Fitting a nanobody to a PemK/MazF family toxin

How does a binder cover a surface where greasy and charged side chains lie side by side? Hydrophobic groups gain from burial, while a buried charge needs a partner to replace the water it loses. This site on a type II toxin-antitoxin PemK/MazF family toxin, from the Bacteroidota/Chlorobiota group, poses that problem to a 114-residue nanobody. All structures here are modelled, so every effect on binding is a prediction, not a measurement.

Target: MKKGDIVIVPFPFTDLSSQKRRPACVLLNTKIDVVLAFISTKLYYEPAFSIRLNPSDENGLKRESIIRIDKIVTLDSELVIGKLGEISSNEILELNNKMISCYRLKNYNP

Starting nanobody: QVQLVESGGGLVQVGGSLRLSCVVSGSISNFISMGWYRQAPGKRREMVADISSDGDTYYAGSVKGRFTISRDNAKKTSYLQMNNVKPEDTGVYYCRLILRQPYWGQGTQVTVSS

Here is the predicted structure of the unmutated complex.
Amino acid sequence: MKKGDIVIVPFPFTDLSSQKRRPACVLLNTKIDVVLAFISTKLYYEPAFSIRLNPSDENGLKRESIIRIDKIVTLDSELVIGKLGEISSNEILELNNKMISCYRLKNYNP
Amino acid sequence: QVQLVESGGGLVQVGGSLRLSCVVSGSISNFISMGWYRQAPGKRREMVADISSDGDTYYAGSVKGRFTISRDNAKKTSYLQMNNVKPEDTGVYYCRLILRQPYWGQGTQVTVSS
């Protein structure tokens, strides 16, 4: 699993008390754990915290969705159900740019 | 104690069909997912298909349209119907159940021959 992979995971992420599964976008894989951004079909959310995704064969999504970069969780890698697909290069660029802005990430040299 | 037993693996010709079964011993009420995974020689184990308690399904892109996952609640059994098989479908197929934690079967070999 790598950054930009779309995976299906248990919901809620933390205790498996719910019988639901949700897609999520991989941000980081640490071998033992995976850091994920929530994917939602509720499209009306703050655009600065959202990356719009259209369903495609490449990403494996069933419906138009957004990546919520403000809703991040860490999950045991063993609880990942499987990979559905991955986001495009343009979507990776948008993800990176919005994360830099949202989390106020700056280099010291500019 | 939950245990999973796969069956139905074997040799199948390219373009043929095969049906895998996974029987669960123990309670499966409130399960999150029941699914099939495969591992080809030299590759990592990957999801093939998954079905929720609500009947919602997901498929790997490489099998979509060819494989169908289903389940029989009365028999506590998950099925993977494999149609139009290809050489790249060769591997060990594992059943997985997620309740409070994941449970795995021992695997069943599927070999696609030309």

Numbering is sequential along each chain, with no antibody scheme. The target offers Ile8, Arg21, Ile81 and Leu84 on strands, and Leu16, Gln19 and Lys62 on loops. Every substitution is made in the binder, on the best design so far, called the parent.

Predicted binding verdict, S33G in CDR1: improved. Binder Ser33 rests against target Ile81, whereas Gly33 hydrogen-bonds through its backbone to target Gln19. The nanobody shifts: its Met47 and Asp50 reach target Ile8, and its Ser53 pairs backbones with Gln19. In exchange, binder Ile32 leaves target Pro10, and binder Asp56 loses its bonds to target Arg21. Removing the side chain may allow a better seating. This mutant becomes the parent.

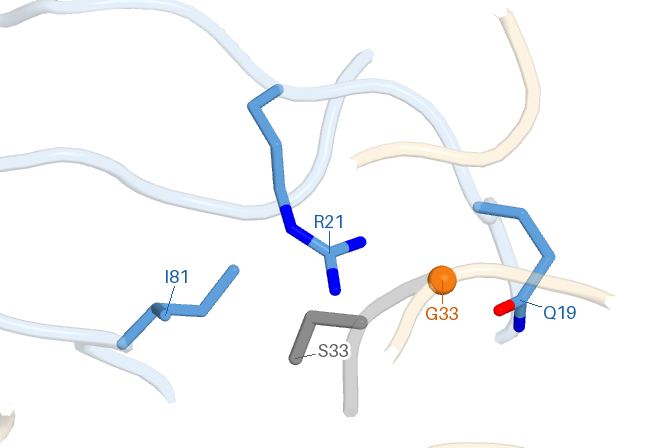
S33G with target Gln19, Arg21 and Ile81, the old side chain in gray, the new in orange and target residues in blue. Each close-up shows one of several predicted models, with close polar atoms joined by dashes; some don't hold up in repeat predictions, and the text doesn't count them.

Introducing L99D in CDR3 is expected to leave binding about the same. Binder Leu99 grazes target Leu16 and Gln19, while aspartate finds no lasting partner. Binder Gly33 and Ser53 lose hydrogen bonds to Gln19, but framework Gly61 and Lys64 gain them to the backbone of target Leu84 and Leu61. These changes may cancel, and the parent stays.

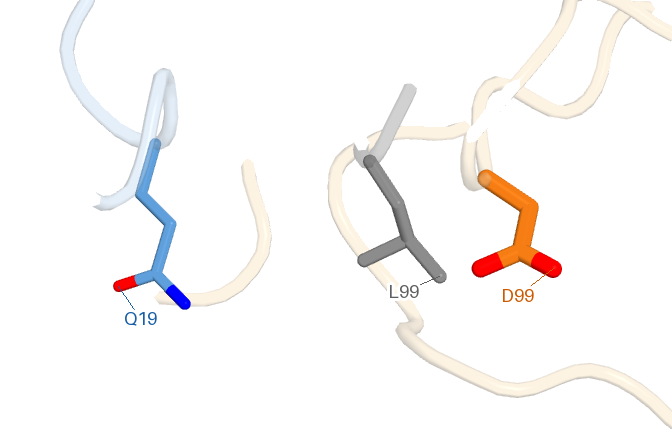
L99D with target Gln19.

S52R in CDR2 appears strongly detrimental to predicted binding. Binder Ser52 lightly touches target Gln19 and Arg21, and the mutant has no reliable placement on the target. A long cation probably crowds this spot, and it may also repel Arg21.

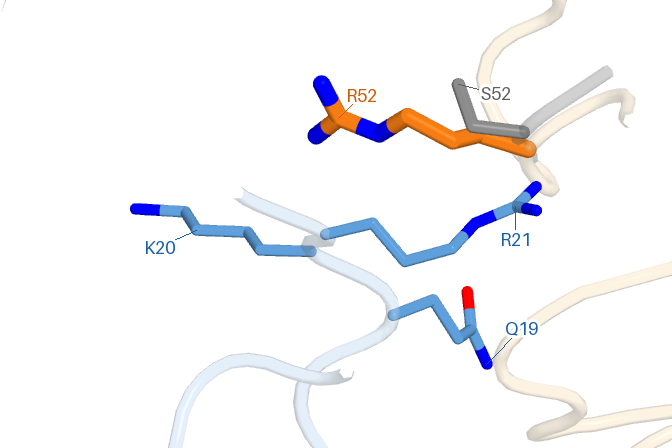
S52R with target Gln19, Lys20 and Arg21.

I'd call Y58G in CDR2 a heavy loser for predicted binding. The binder's tyrosine lies against target Ile8, Arg21 and Leu84, its broad ring suiting both aliphatic groups and the flat end of arginine. Glycine offers no such surface, which likely explains why the modelled complex becomes uncertain.

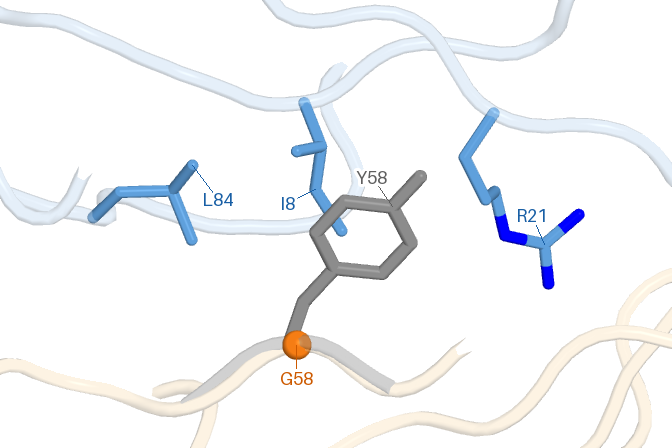
Y58G laid onto the parent's pose, with target Ile8, Arg21 and Leu84.

Computed binding verdict, D50E in CDR2: greatly worsened. Binder Asp50 forms a salt bridge with target Arg21 while fitting against target Ile8 and Ile81. Glutamate keeps the charge and adds a methylene, yet yields no trustworthy pose. Charge alone seems insufficient without the proper reach.

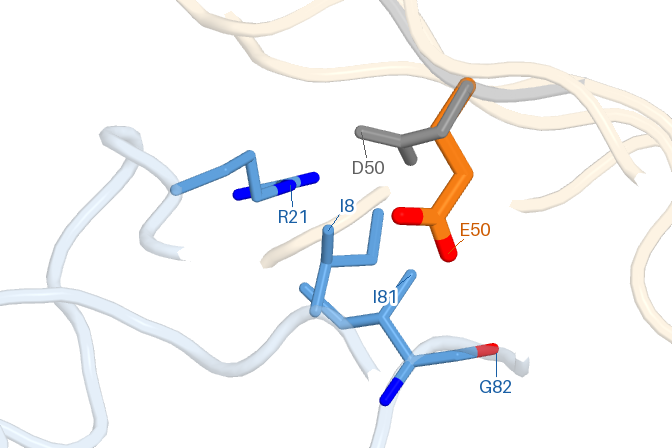
D50E laid onto the parent's pose, with target Ile8, Arg21, Ile81 and Gly82.

Introducing G33I is predicted to lower binding sharply. Binder Gly33 brings its backbone within hydrogen-bonding distance of target Gln19. A bulky, branched side chain plausibly blocks that approach, though the mutant's position is too uncertain to tell.

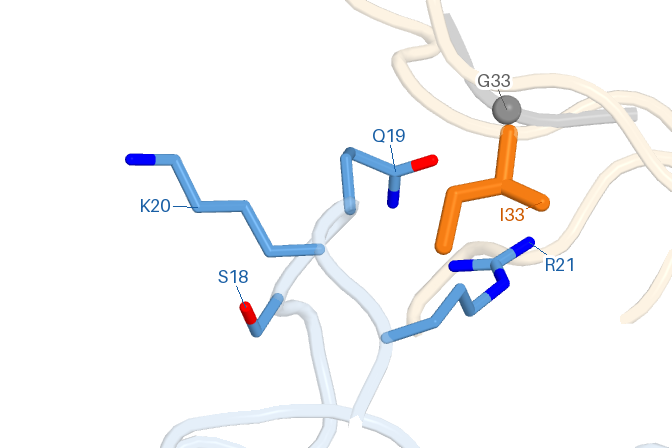
G33I laid onto the parent's pose, with target Ser18, Gln19, Lys20 and Arg21.

G33D appears detrimental to modelled binding. Binder Asp33 gains a salt bridge with target Arg21, but binder Ile32 and Ser53 lose contacts with target Gln19, and binder Asp50 comes away from target Ile81. An attractive new ion pair can apparently cost more in surrounding fit than it returns. Glycine stays.

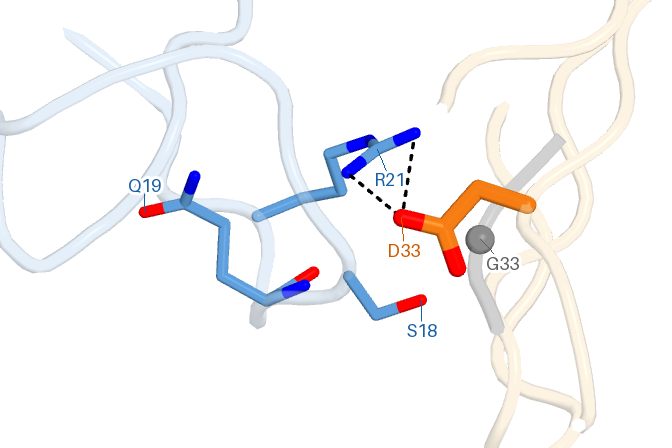
G33D with target Ser18, Gln19 and Arg21.

I'd call F31N in CDR1 a winner for predicted binding. Binder Phe31 has no stable contact, while the smaller, polar asparagine brushes target Ser17 and Gln19. Binder Gly61 and Lys64 gain hydrogen bonds to the backbone of target Leu84 and Leu61, as binder Ile32 and Ser53 give up contacts with Gln19. Those framework bonds also arise with L99D and G33D, so they cannot be the whole explanation. An amide may simply suit this polar edge better. Asn31 joins Gly33 in the parent.

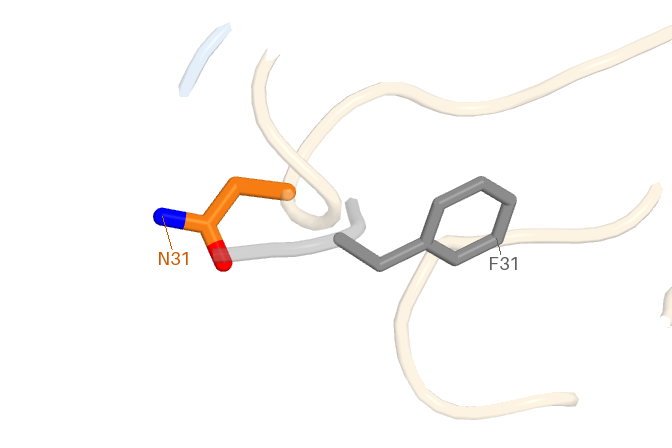
F31N, with no target residue close enough to be drawn.

Predicted binding verdict, I32H in CDR1: steady. In this parent binder Ile32 has no persistent contact with the target, and histidine makes none either. With little apparently at stake, isoleucine is retained.

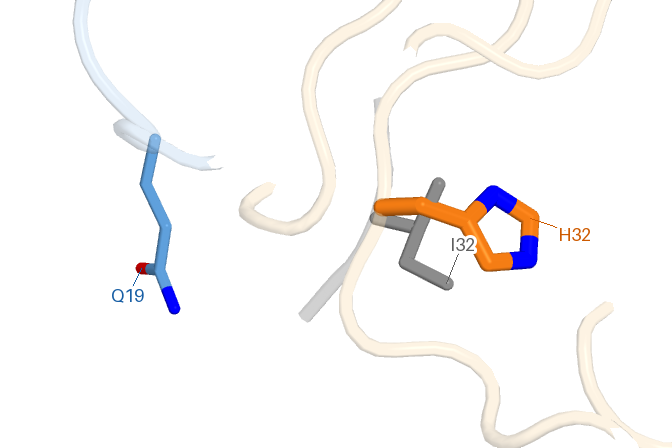
I32H with target Gln19.

Introducing L99A is expected to raise binding to the target. Leucine and alanine at this CDR3 position both just skim target Leu16, so the contacts do not explain the gain. Ala99 is carried forward in the new parent.

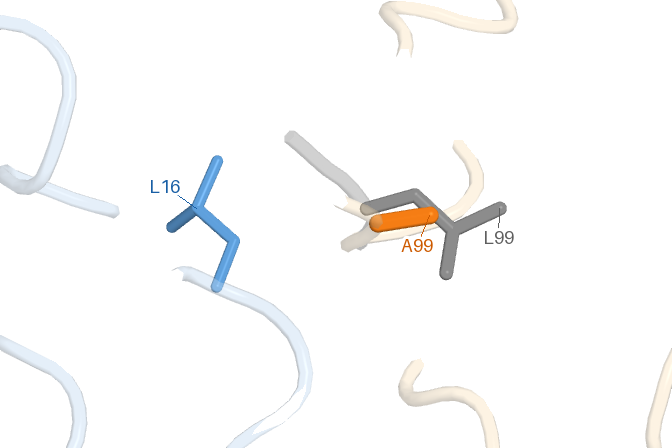
L99A with target Leu16.

S52E appears detrimental to computed binding. Where the binder's serine only grazes target Gln19 and Arg21, glutamate presses against target Lys20 and Arg21, forming a salt bridge to the lysine and a hydrogen bond to the arginine's backbone. Binder Gly33 also recovers its bond to Gln19. However, binder Asp50 loses target Ile81, and binder Ile98 trades target Leu16 for Arg21. Even with a complementary charge, a larger residue here seems to disturb neighbouring packing.

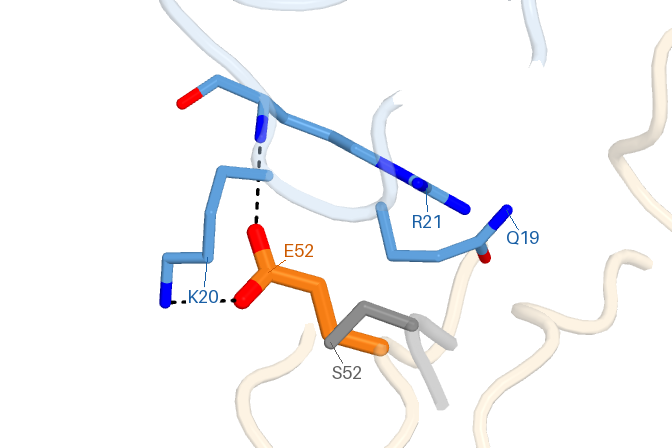
S52E with target Gln19, Lys20 and Arg21.

I'd call N31L a loser for modelled binding. Binder Asn31 makes glancing contact with target Gln19, and leucine holds on to nothing. Like phenylalanine before it, leucine is hydrophobic, which supports the inference that this edge prefers a polar group.

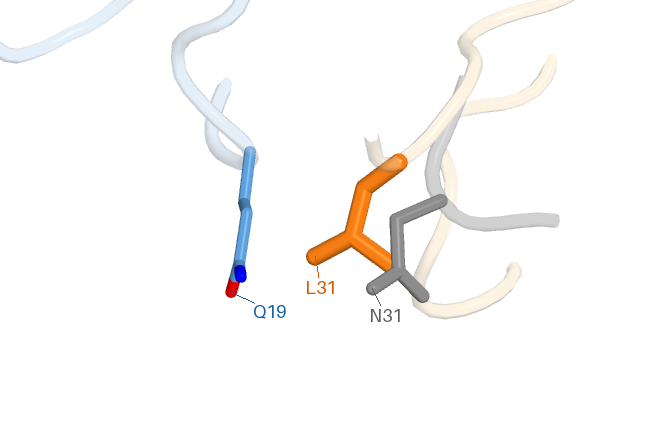
N31L with target Gln19.

Computed binding verdict, Y58H: greatly worsened. Binder Tyr58 now lies against target Ile8, Arg21 and Lys62, and with histidine no dependable complex emerges. The smaller, more polar ring probably cannot cover the same surface, aromatic though it is.

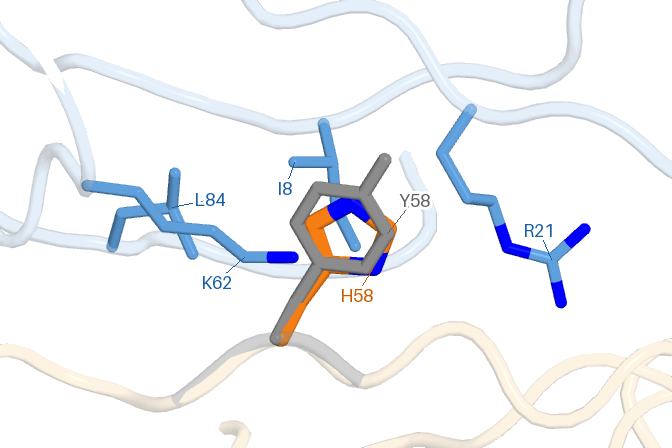
Y58H laid onto the parent's pose, with target Ile8, Arg21, Lys62 and Leu84.

Introducing D54Q in CDR2 is predicted to lower binding severely. Binder Asp54 has no steady partner on the target, and the mutant cannot be placed with confidence, so contacts leave this result unexplained. The carboxylate might support the loop's shape or attract the target's basic residues from a distance.

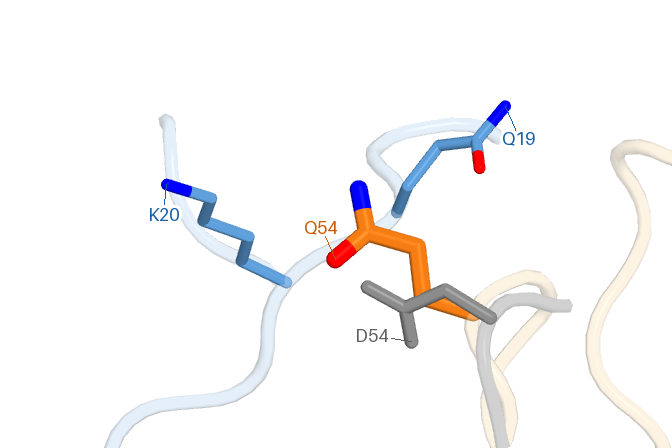
D54Q laid onto the parent's pose, with target Gln19 and Lys20.

D50S appears highly detrimental to predicted binding. Serine cannot reproduce the salt bridge from binder Asp50 to target Arg21, and it offers less surface to target Ile8 and Ile81. No convincing pose results. Taken with D50E, this suggests that the position needs both aspartate's charge and its length.

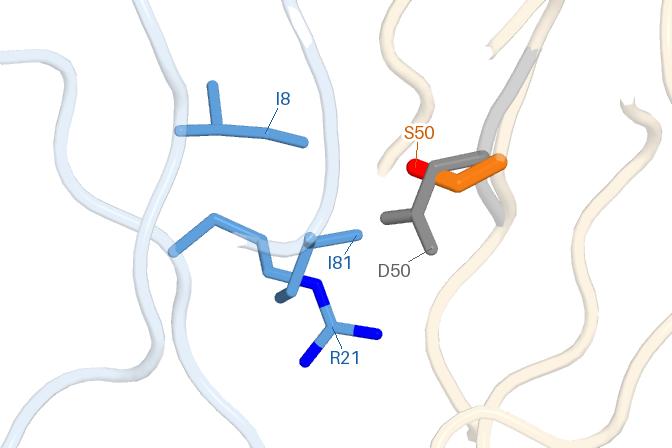
D50S laid onto the parent's pose, with target Ile8, Arg21 and Ile81.

I'd call Y59W in CDR2 a loser for computed binding. Binder Tyr59 sits at the fringe of target Gly60 and Leu84, whereas tryptophan leans on target Lys62. That lysine already meets binder Thr57 and Tyr58, so the larger ring may intrude on a useful arrangement, although no loss of those contacts is seen.

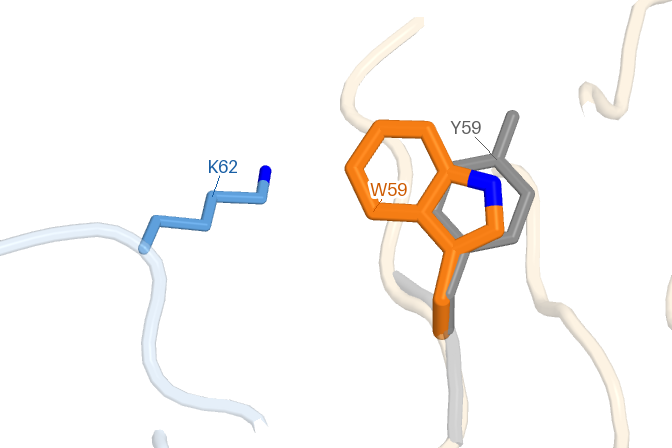
Y59W with target Lys62.

Predicted binding verdict, Y58M: greatly worsened. A flexible chain replaces the binder ring that covers target Ile8, Arg21 and Lys62, and the docking becomes unreliable. Hydrophobicity alone seems inadequate. Glycine, histidine and methionine all lack tyrosine's large, flat face.

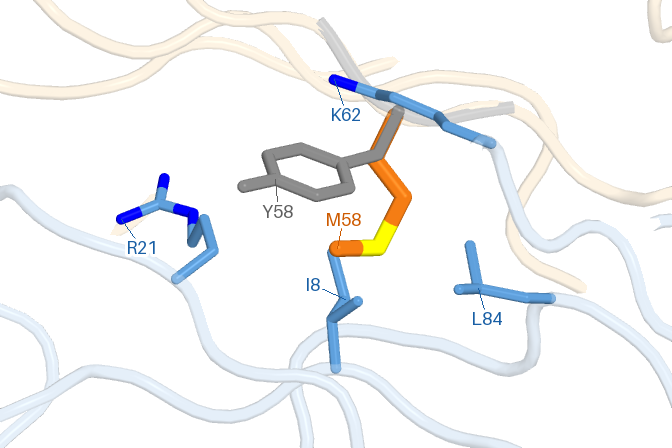
Y58M laid onto the parent's pose, with target Ile8, Arg21, Lys62 and Leu84.

Introducing S52Y is expected to lower binding steeply. The binder's small serine, just within reach of target Gln19 and Arg21, gives way to a bulky ring, and no credible placement remains. Positive, negative and neutral replacements all fare worse here, pointing to size as their shared problem.

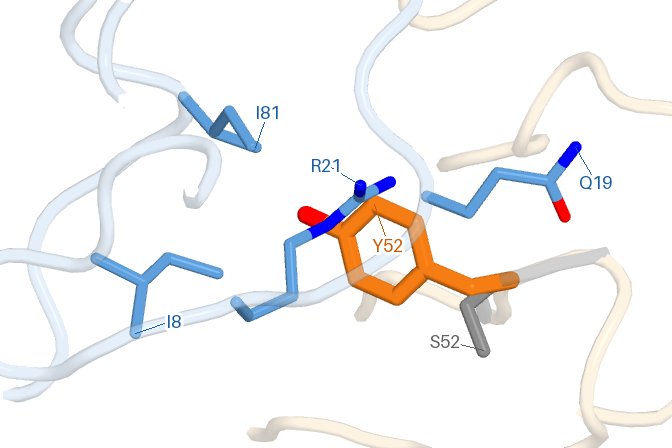
S52Y laid onto the parent's pose, with target Ile8, Gln19, Arg21 and Ile81.

The best design overall is S33G+F31N+L99A. Its predicted binding is far better than that of the starting nanobody, and its interface is modelled with moderate confidence.

Final nanobody: QVQLVESGGGLVQVGGSLRLSCVVSGSISNNIGMGWYRQAPGKRREMVADISSDGDTYYAGSVKGRFTISRDNAKKTSYLQMNNVKPEDTGVYYCRLIARQPYWGQGTQVTVSS

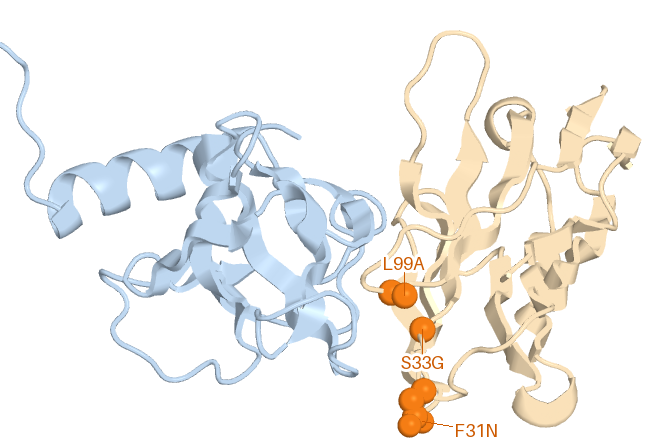
The whole final complex, with the target pale blue, the binder pale orange and side chains that differ from the start as orange spheres.

The predictions favor a binder that meets this target mainly through CDR2 and the adjoining framework. Binder position 50 wants a short carboxylate, aspartate, to pair with target Arg21 beside target Ile8 and Ile81. Position 58 wants tyrosine's broad ring across target Ile8, Arg21 and Lys62. Each answers the site's mixed chemistry by engaging a charged residue and a hydrophobic one together.

Around them, binder Met47 covers target Ile8, Ile81 and Gly82, binder Ile98 meets target Leu16 and Ile81, and binder Arg100 rests on target Asp15. Binder Tyr37, Ser53, Thr57, Gly61 and Lys64 supply hydrogen bonds, mostly involving backbone. None of these supporting positions is varied, so their preferences remain untested.

Elsewhere in the binder, the predictions favor small residues, namely Gly33, Ser52 and Ala99, along with polar Asn31 and a retained Asp54. They disfavor added bulk at 33, 52 or 59, a hydrophobic side chain at 31, even conservative-looking replacements at 50 and 58, and new salt bridges that come at the expense of existing packing.